# Designing a minibinder for a PilZ domain-containing protein

The target is a PilZ domain-containing protein from Bradyrhizobium.

Target sequence: MEFERRSVTRTMISKKALLFFDAQRGVLTCRVQDVTNSGAGIELHDLNLLPLNFELTFDNFHTIRECRVIWRQGDFVGVAFQN

Starting binder sequence: REKEIARRMREKIEEYLERTGSFREAYRLAEEEVAAGMSEEEKEAAEDIFIDQLEAVFRERLRREQQ

This is the structural model for those sequences.
């Protein structure tokens, strides 16, 4: 039981999403590959533009998640939700 | 038809972005106006078009600022 999860559920969604940064003066599209209660894995082709903190929505603004980058590898980014 | 929706959306995003300075608010206002009268199914089908236009506006602005 090397990383036993307490109620962590990973949902695989592969959904097009909007990512806002710089006080909403910047926006990128990305693809959210999976989501848990505490974070998400996303695919983004323009990683050079991505700051360490940003807002993410993948339900057309019904919810907005505040994100912090945890890791980056290739076109993939792991984030932790701050809200 | 889809091209007209995309053109209309882009025009409204640019208009509201100039006023608000916020991509989120510009999208909200533009979507409300362009999608007026659409059914929920029509709005859902147009969502990808709308999202593409928002990013296109940002990328054009970024390109312009790099010059």
């Amino acid at each position: 039981m090397e990383f036993e999860r307490r109620s962590v559920t990973r949902t695989m969604i592969s959904k097009k999403a909007l990512l806002f940064f710089d006080a909403q003066r910047g926006v990128l599209t990305c693809r959210v590959q999976d989501v848990t209660n505490s974070g998400a894995g996303i695919e983004l082709h323009d990683l050079n533009l991505l700051p360490l903190n940003f807002e993410l929505t993948f339900d057309n603004f019904h919810t907005i998640r505040e994100c912090r980058v945890i890791w980056r590898q290739g076109d993939f980014v792991g984030v932790a939700f701050q809200n | 038809r889809e091209k007209e929706i995309a053109r209309r959306m882009r025009e409204k995003i640019e208009e509201y972005l100039e006023r608000t300075g916020s991509f989120r608010e510009a999208y909200r206002l533009a979507e409300e106006e362009v999608a007026a009268g659409m059914s929920e199914e029509e709005k859902e089908a147009a969502e990808d078009i709308f999202i593409d236009q928002l990013e296109a506006v940002f990328r054009e602005r970024l390109r312009r600022e790099q010059q």

All structures here are computed rather than measured, so read every effect on binding as a prediction.

## Round 1: F58L

Does F58L improve the binder's fit to the target?

Prediction: No, modelled binding worsens. F58, on binder helix 3, rests against target F21, G26 and V27. With leucine, the binder has no reliable placement, which suggests that this patch needs a broad aromatic ring. The starting design remains the incumbent.

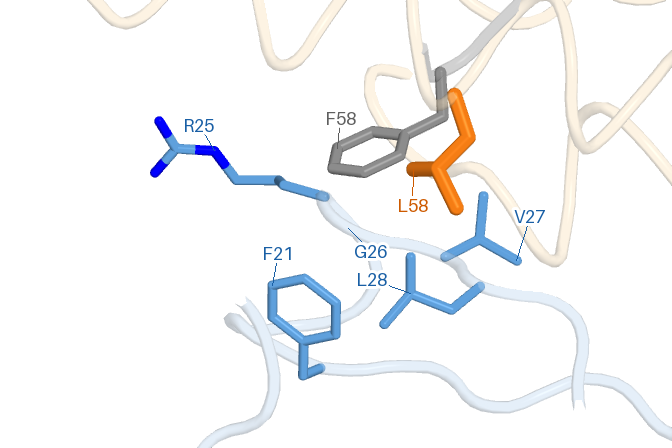
F58L laid onto the earlier design's pose, with the old side chain gray, the new one orange, and target residues including F21, G26 and V27 blue. These views use one predicted model apiece and draw its polar contacts as dashes; some don't hold up in repeat predictions, and the text doesn't count them.

## Round 2: E31Y

Where does E31Y land relative to the incumbent?

Prediction: On par, so it is not kept. E31, on binder helix 2, hydrogen-bonds to N60 in a target loop, whereas tyrosine only grazes it. That bond appears to contribute little.

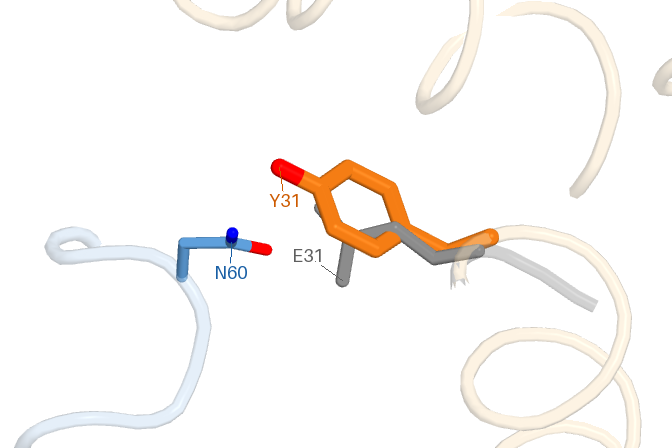
E31Y beside target N60.

## Round 3: F23Q+I51A+F58I

Is F23Q+I51A+F58I a help, a hindrance or neither?

Prediction: A major hindrance, and the incumbent stays. Binder F23, on helix 2, lies against target F20, R25 and V27. On helix 3, I51 meets target K16, L18 and T29, and F58 covers the patch around target F21. The variant finds no dependable pose, probably because so much nonpolar surface is lost, though no single swap can be blamed.

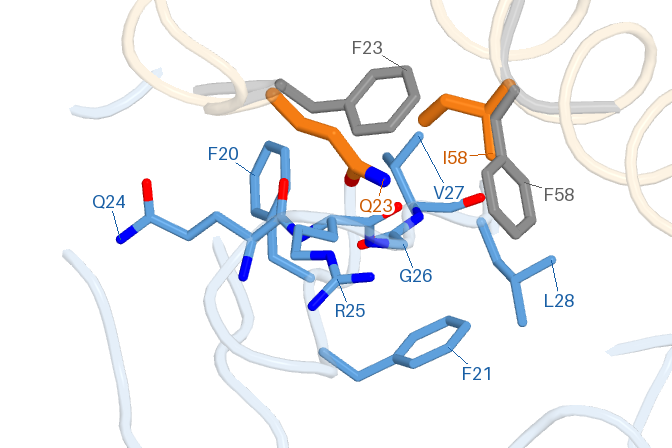
F23Q and F58I laid onto the earlier design's pose, near target F20, F21 and V27.

## Round 4: I51M

Does I51M show enhanced affinity over the incumbent?

Prediction: Yes, computed affinity is greatly enhanced. Methionine keeps isoleucine's contacts with target K16 and L18 and trades T29 for A17, lying along three consecutive strand residues. Binder Y27, R28 and D48 also gain contacts with target L18, F61 and K16, respectively. A flexible, unbranched side chain may let both helices settle more snugly. This variant becomes the incumbent.

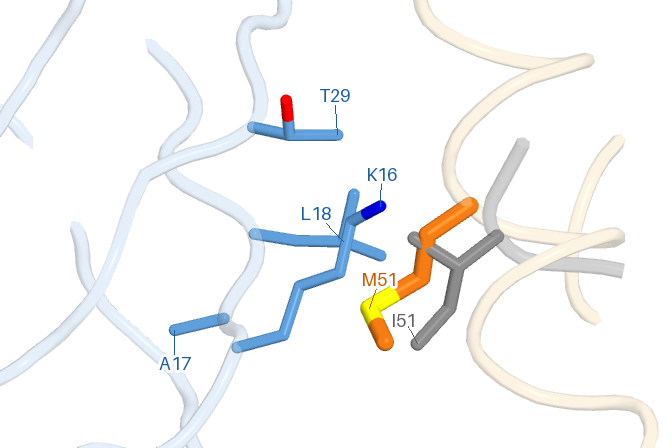
I51M with target K16, A17, L18 and T29.

## Round 5: L54V+F58N+R59A

Does binding get better or worse with L54V+F58N+R59A?

Prediction: Most likely far worse, so these helix 3 swaps are dropped. Binder V54 keeps target V27 but no longer reaches L18 or F20. Binder N58 hydrogen-bonds to the backbone of target V27 but gives up F21 and G26, and A59 loses the salt bridge to target D46. The new hydrogen bond apparently cannot offset the combined losses.

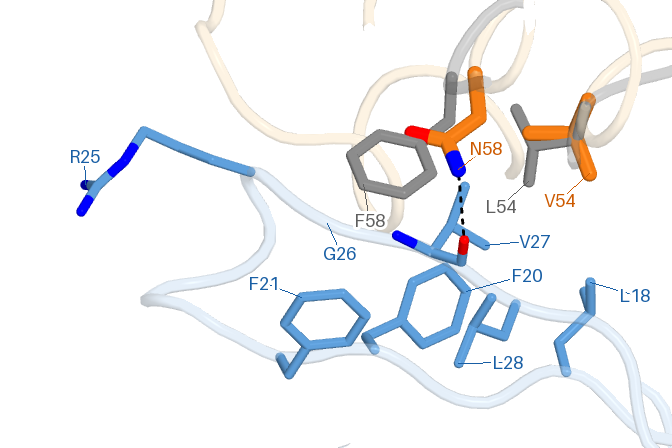
F58N and L54V with target L18, F20, F21 and V27.

## Round 6: R24K

Does R24K improve complementarity with the target?

Prediction: No, expected binding is about the same, and arginine stays. At this helix 2 position, lysine preserves the salt bridge to target E55 and the contacts with target F20, Q24 and F61, losing only I64. One long, positive side chain seems to substitute for the other.

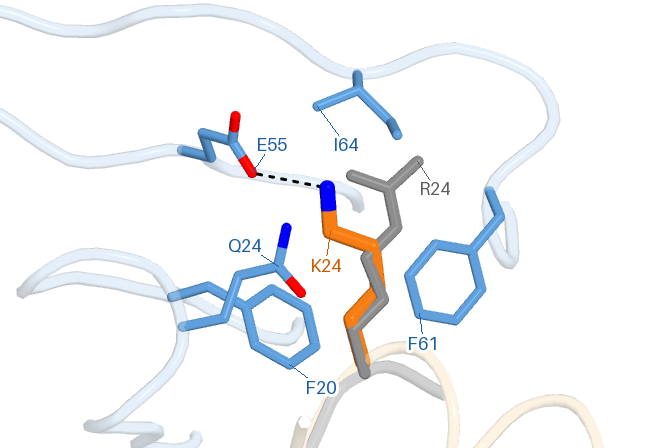
R24K among target F20, Q24, E55, F61 and I64.

## Round 7: Y27V

Where does Y27V stand against the incumbent?

Prediction: Far below it, so tyrosine stays. Binder Y27 reaches from helix 2 to both L18 and F61 of the target, while valine touches only F61. The contacts of binder R28 with target F61 and binder D48 with target K16 also vanish. Valine is probably too short to span this hydrophobic surface.

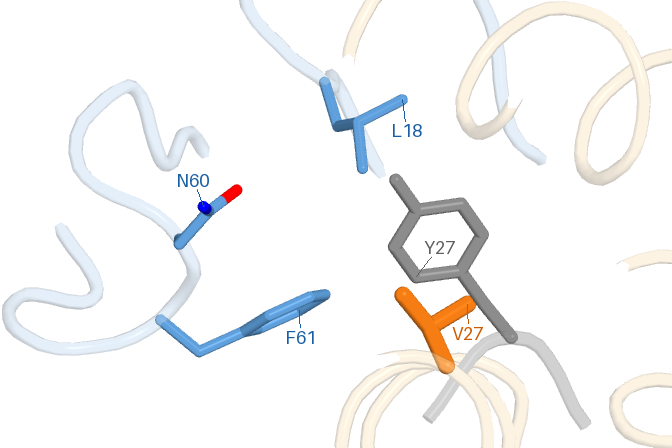
Y27V with target L18, N60 and F61.

## Round 8: R59F

What is the verdict on R59F: help, hindrance or neither?

Prediction: Neither, really, and the incumbent holds. Binder R59, on helix 3, forms a salt bridge with target D46. Phenylalanine instead leans on target L28, D46 and L49, while binder R28 loses touch with target F61. The added packing may roughly balance the losses.

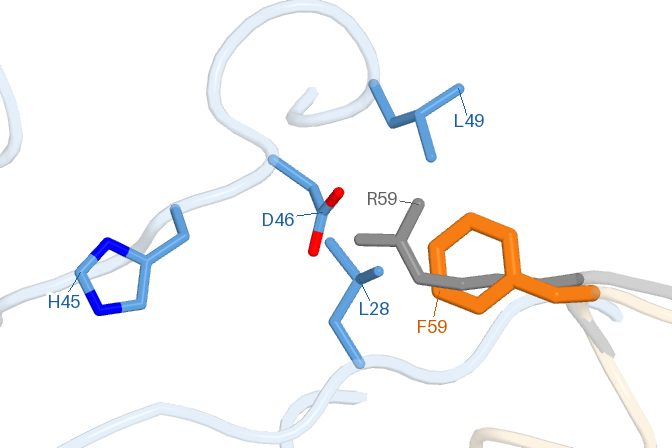
R59F near target L28, D46 and L49.

## Round 9: R24M

Does R24M raise affinity above the incumbent's?

Prediction: Yes, predicted affinity rises, and R24M is carried forward. Methionine gives up the salt bridge to target E55 but retains target F20, Q24, F61 and I64. Elsewhere, binder D48 gains a salt bridge to target K16. The largely hydrophobic site plausibly prefers a neutral side chain, since partly burying a charge is costly even when it has a partner.

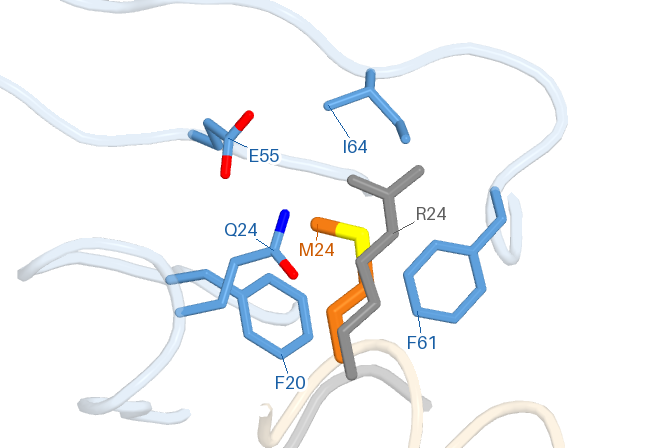
R24M among target F20, Q24, E55, F61 and I64.

## Round 10: F58L

How does binding fare when F58L is applied to the current incumbent?

Prediction: Much worse, most likely, and the swap is discarded. Without the ring against target F21, G26 and V27, the binder again cannot be placed with confidence. The two added methionines do not appear to make binder F58 dispensable.

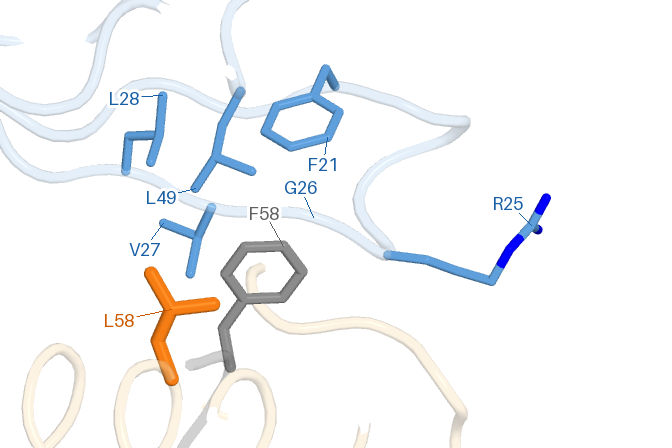
F58L with target F21, G26, V27 and L49.

## Round 11: F23W+E47V+E55K

Does F23W+E47V+E55K make the interface more complementary?

Prediction: No, modelled binding worsens sharply, and none of the swaps is kept. Binder W23 retains most of phenylalanine's contacts and adds a hydrogen bond to the backbone of target R25. On helix 3, position 47 goes from brushing target N60 to brushing K16. Binder K55 still touches target T29 but loses glutamate's hydrogen bonds to it and the contact with target L28.

The salt bridge from binder D52 to target K16 also disappears. Lost polar contacts may explain the decline, but the three effects cannot be separated.

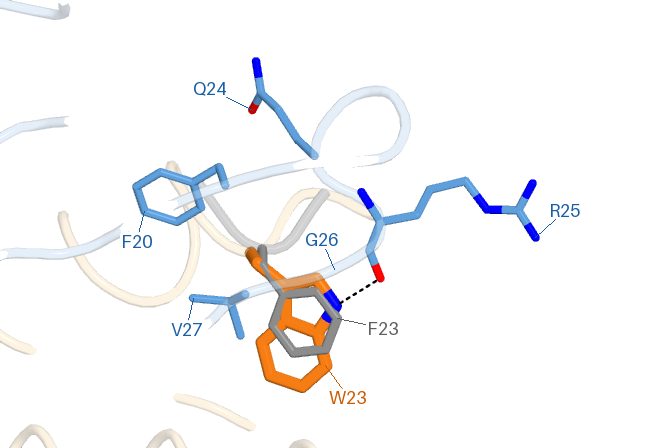
F23W with target F20, Q24, R25, G26 and V27.

## Round 12: F23Y+L54V+R59K

Where does F23Y+L54V+R59K land relative to the incumbent?

Prediction: Above it, and all three swaps are kept. Binder Y23 packs against target F20, R25, G26 and V27, and retains the backbone hydrogen bond to target Q24, though it no longer packs there. Binder V54 holds target V27 while releasing L18 and F20, and K59 preserves the salt bridge to target D46.

These contacts do not explain the gain. Notice, though, that L54V also appears in round 5: a losing combination does not rule out each of its members.

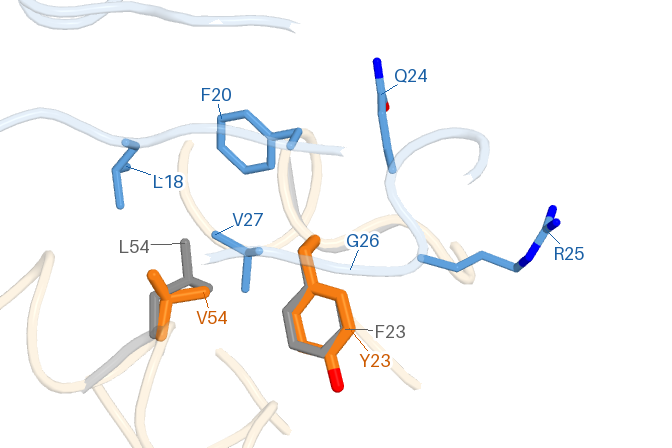
F23Y and L54V with target L18, F20, Q24 and V27.

## Round 13: M24L

Does M24L help binding, hinder it or do neither?

Prediction: Neither, by computation, so methionine stays. Leucine keeps target F20, Q24 and F61 but misses I64. Binder V54 picks up target L18, while binder E31 loses its hydrogen bond to target N60. The tie fits the idea that nonpolar character matters more here than methionine's exact shape.

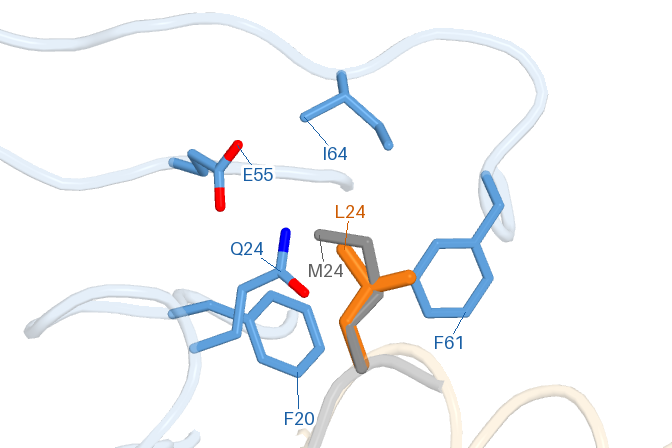
M24L among target F20, Q24, F61 and I64.

## Round 14: V54W

Is affinity enhanced with V54W?

Prediction: No, expected affinity is greatly diminished, and valine stays. Tryptophan reaches target L18 and F20 in addition to V27. However, binder Y23 loses target F20 and G26, along with its backbone hydrogen bond to target Q24. The bulky ring probably wins its contacts by crowding its neighbour out of place.

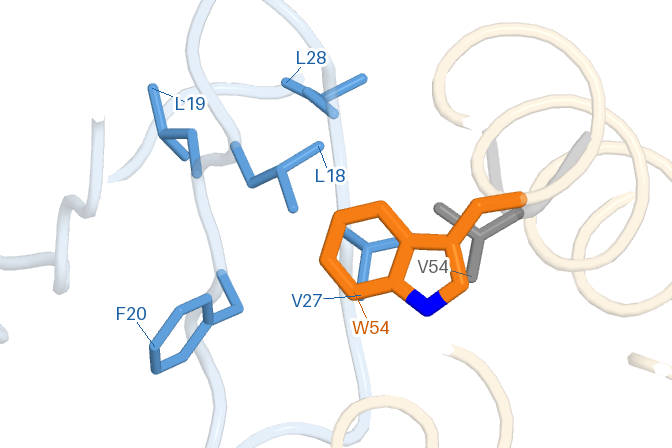
V54W with target L18, F20 and V27.

## Round 15: F58V

Is binding better or worse with F58V?

Prediction: Most likely far worse, and the incumbent stands. Where phenylalanine covers target F21, G26 and V27, valine scarcely reaches V27. Binder V54 also loses target V27, and binder D48 parts from target K16. The ring may help seat helix 3 along much of its length.

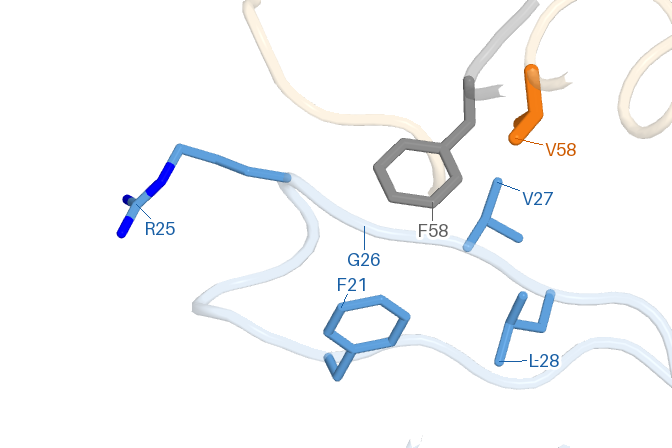
F58V with target F21, G26 and V27.

## Round 16: M24P+M51I+E55L

Does M24P+M51I+E55L improve the match between the two surfaces?

Prediction: No, computed binding falls steeply, and the swaps are rejected. No trustworthy pose emerges, so any cause is inferred. Proline may distort helix 2 where it meets target F20 and F61, M51I reverses the favorable swap beside target K16 and L18, and leucine cannot replace binder E55's hydrogen bonds to target T29.

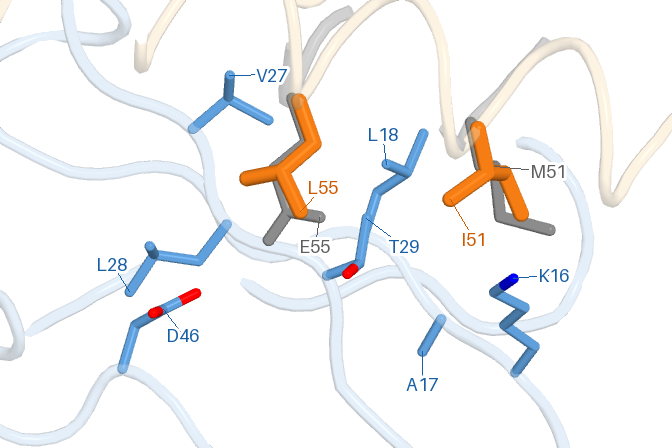
E55L and M51I with target K16, L18, L28 and T29.

## What this target wants from a binder

The best design is the incumbent from round 12. It carries F23Y+R24M+I51M+L54V+R59K and is predicted to bind far better than the starting design.

Final binder sequence: REKEIARRMREKIEEYLERTGSYMEAYRLAEEEVAAGMSEEEKEAAEDIFMDQVEAVFKERLRREQQ

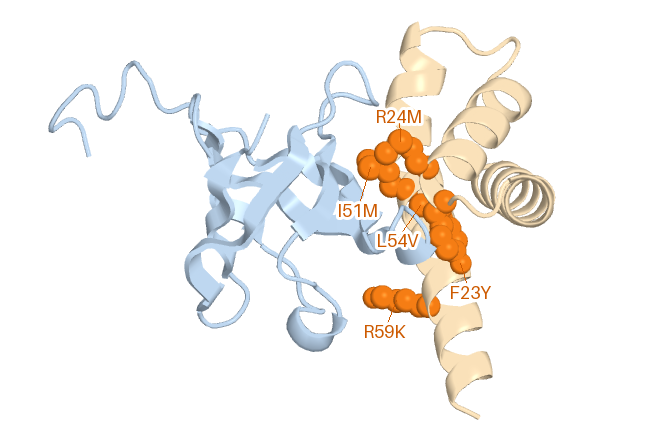
The final complex, with the target pale blue, the binder pale orange, and side chains that differ from the start as orange spheres.

The predictions favor a hydrophobic face on binder helices 2 and 3 that covers target L18, F20, F21, V27 and F61. Single swaps support phenylalanine at binder position 58, tyrosine at 27, methionine at 51, and methionine or leucine at 24. Tyrosine at 23 and valine at 54 also fit, although their support comes only from a combination.

Around this core, the favored design pairs binder D48 and D52 with target K16, and binder E55 with target T29, though none of these is tested alone. Binder positions 31 and 59 look more forgiving, as each can exchange its polar contact for an aromatic side chain with little predicted change.

The predictions argue against shrinking the rings at binder positions 27 and 58 or crowding position 54 with tryptophan. At position 24, they prefer nonpolar packing to a positive charge, even one that forms a salt bridge.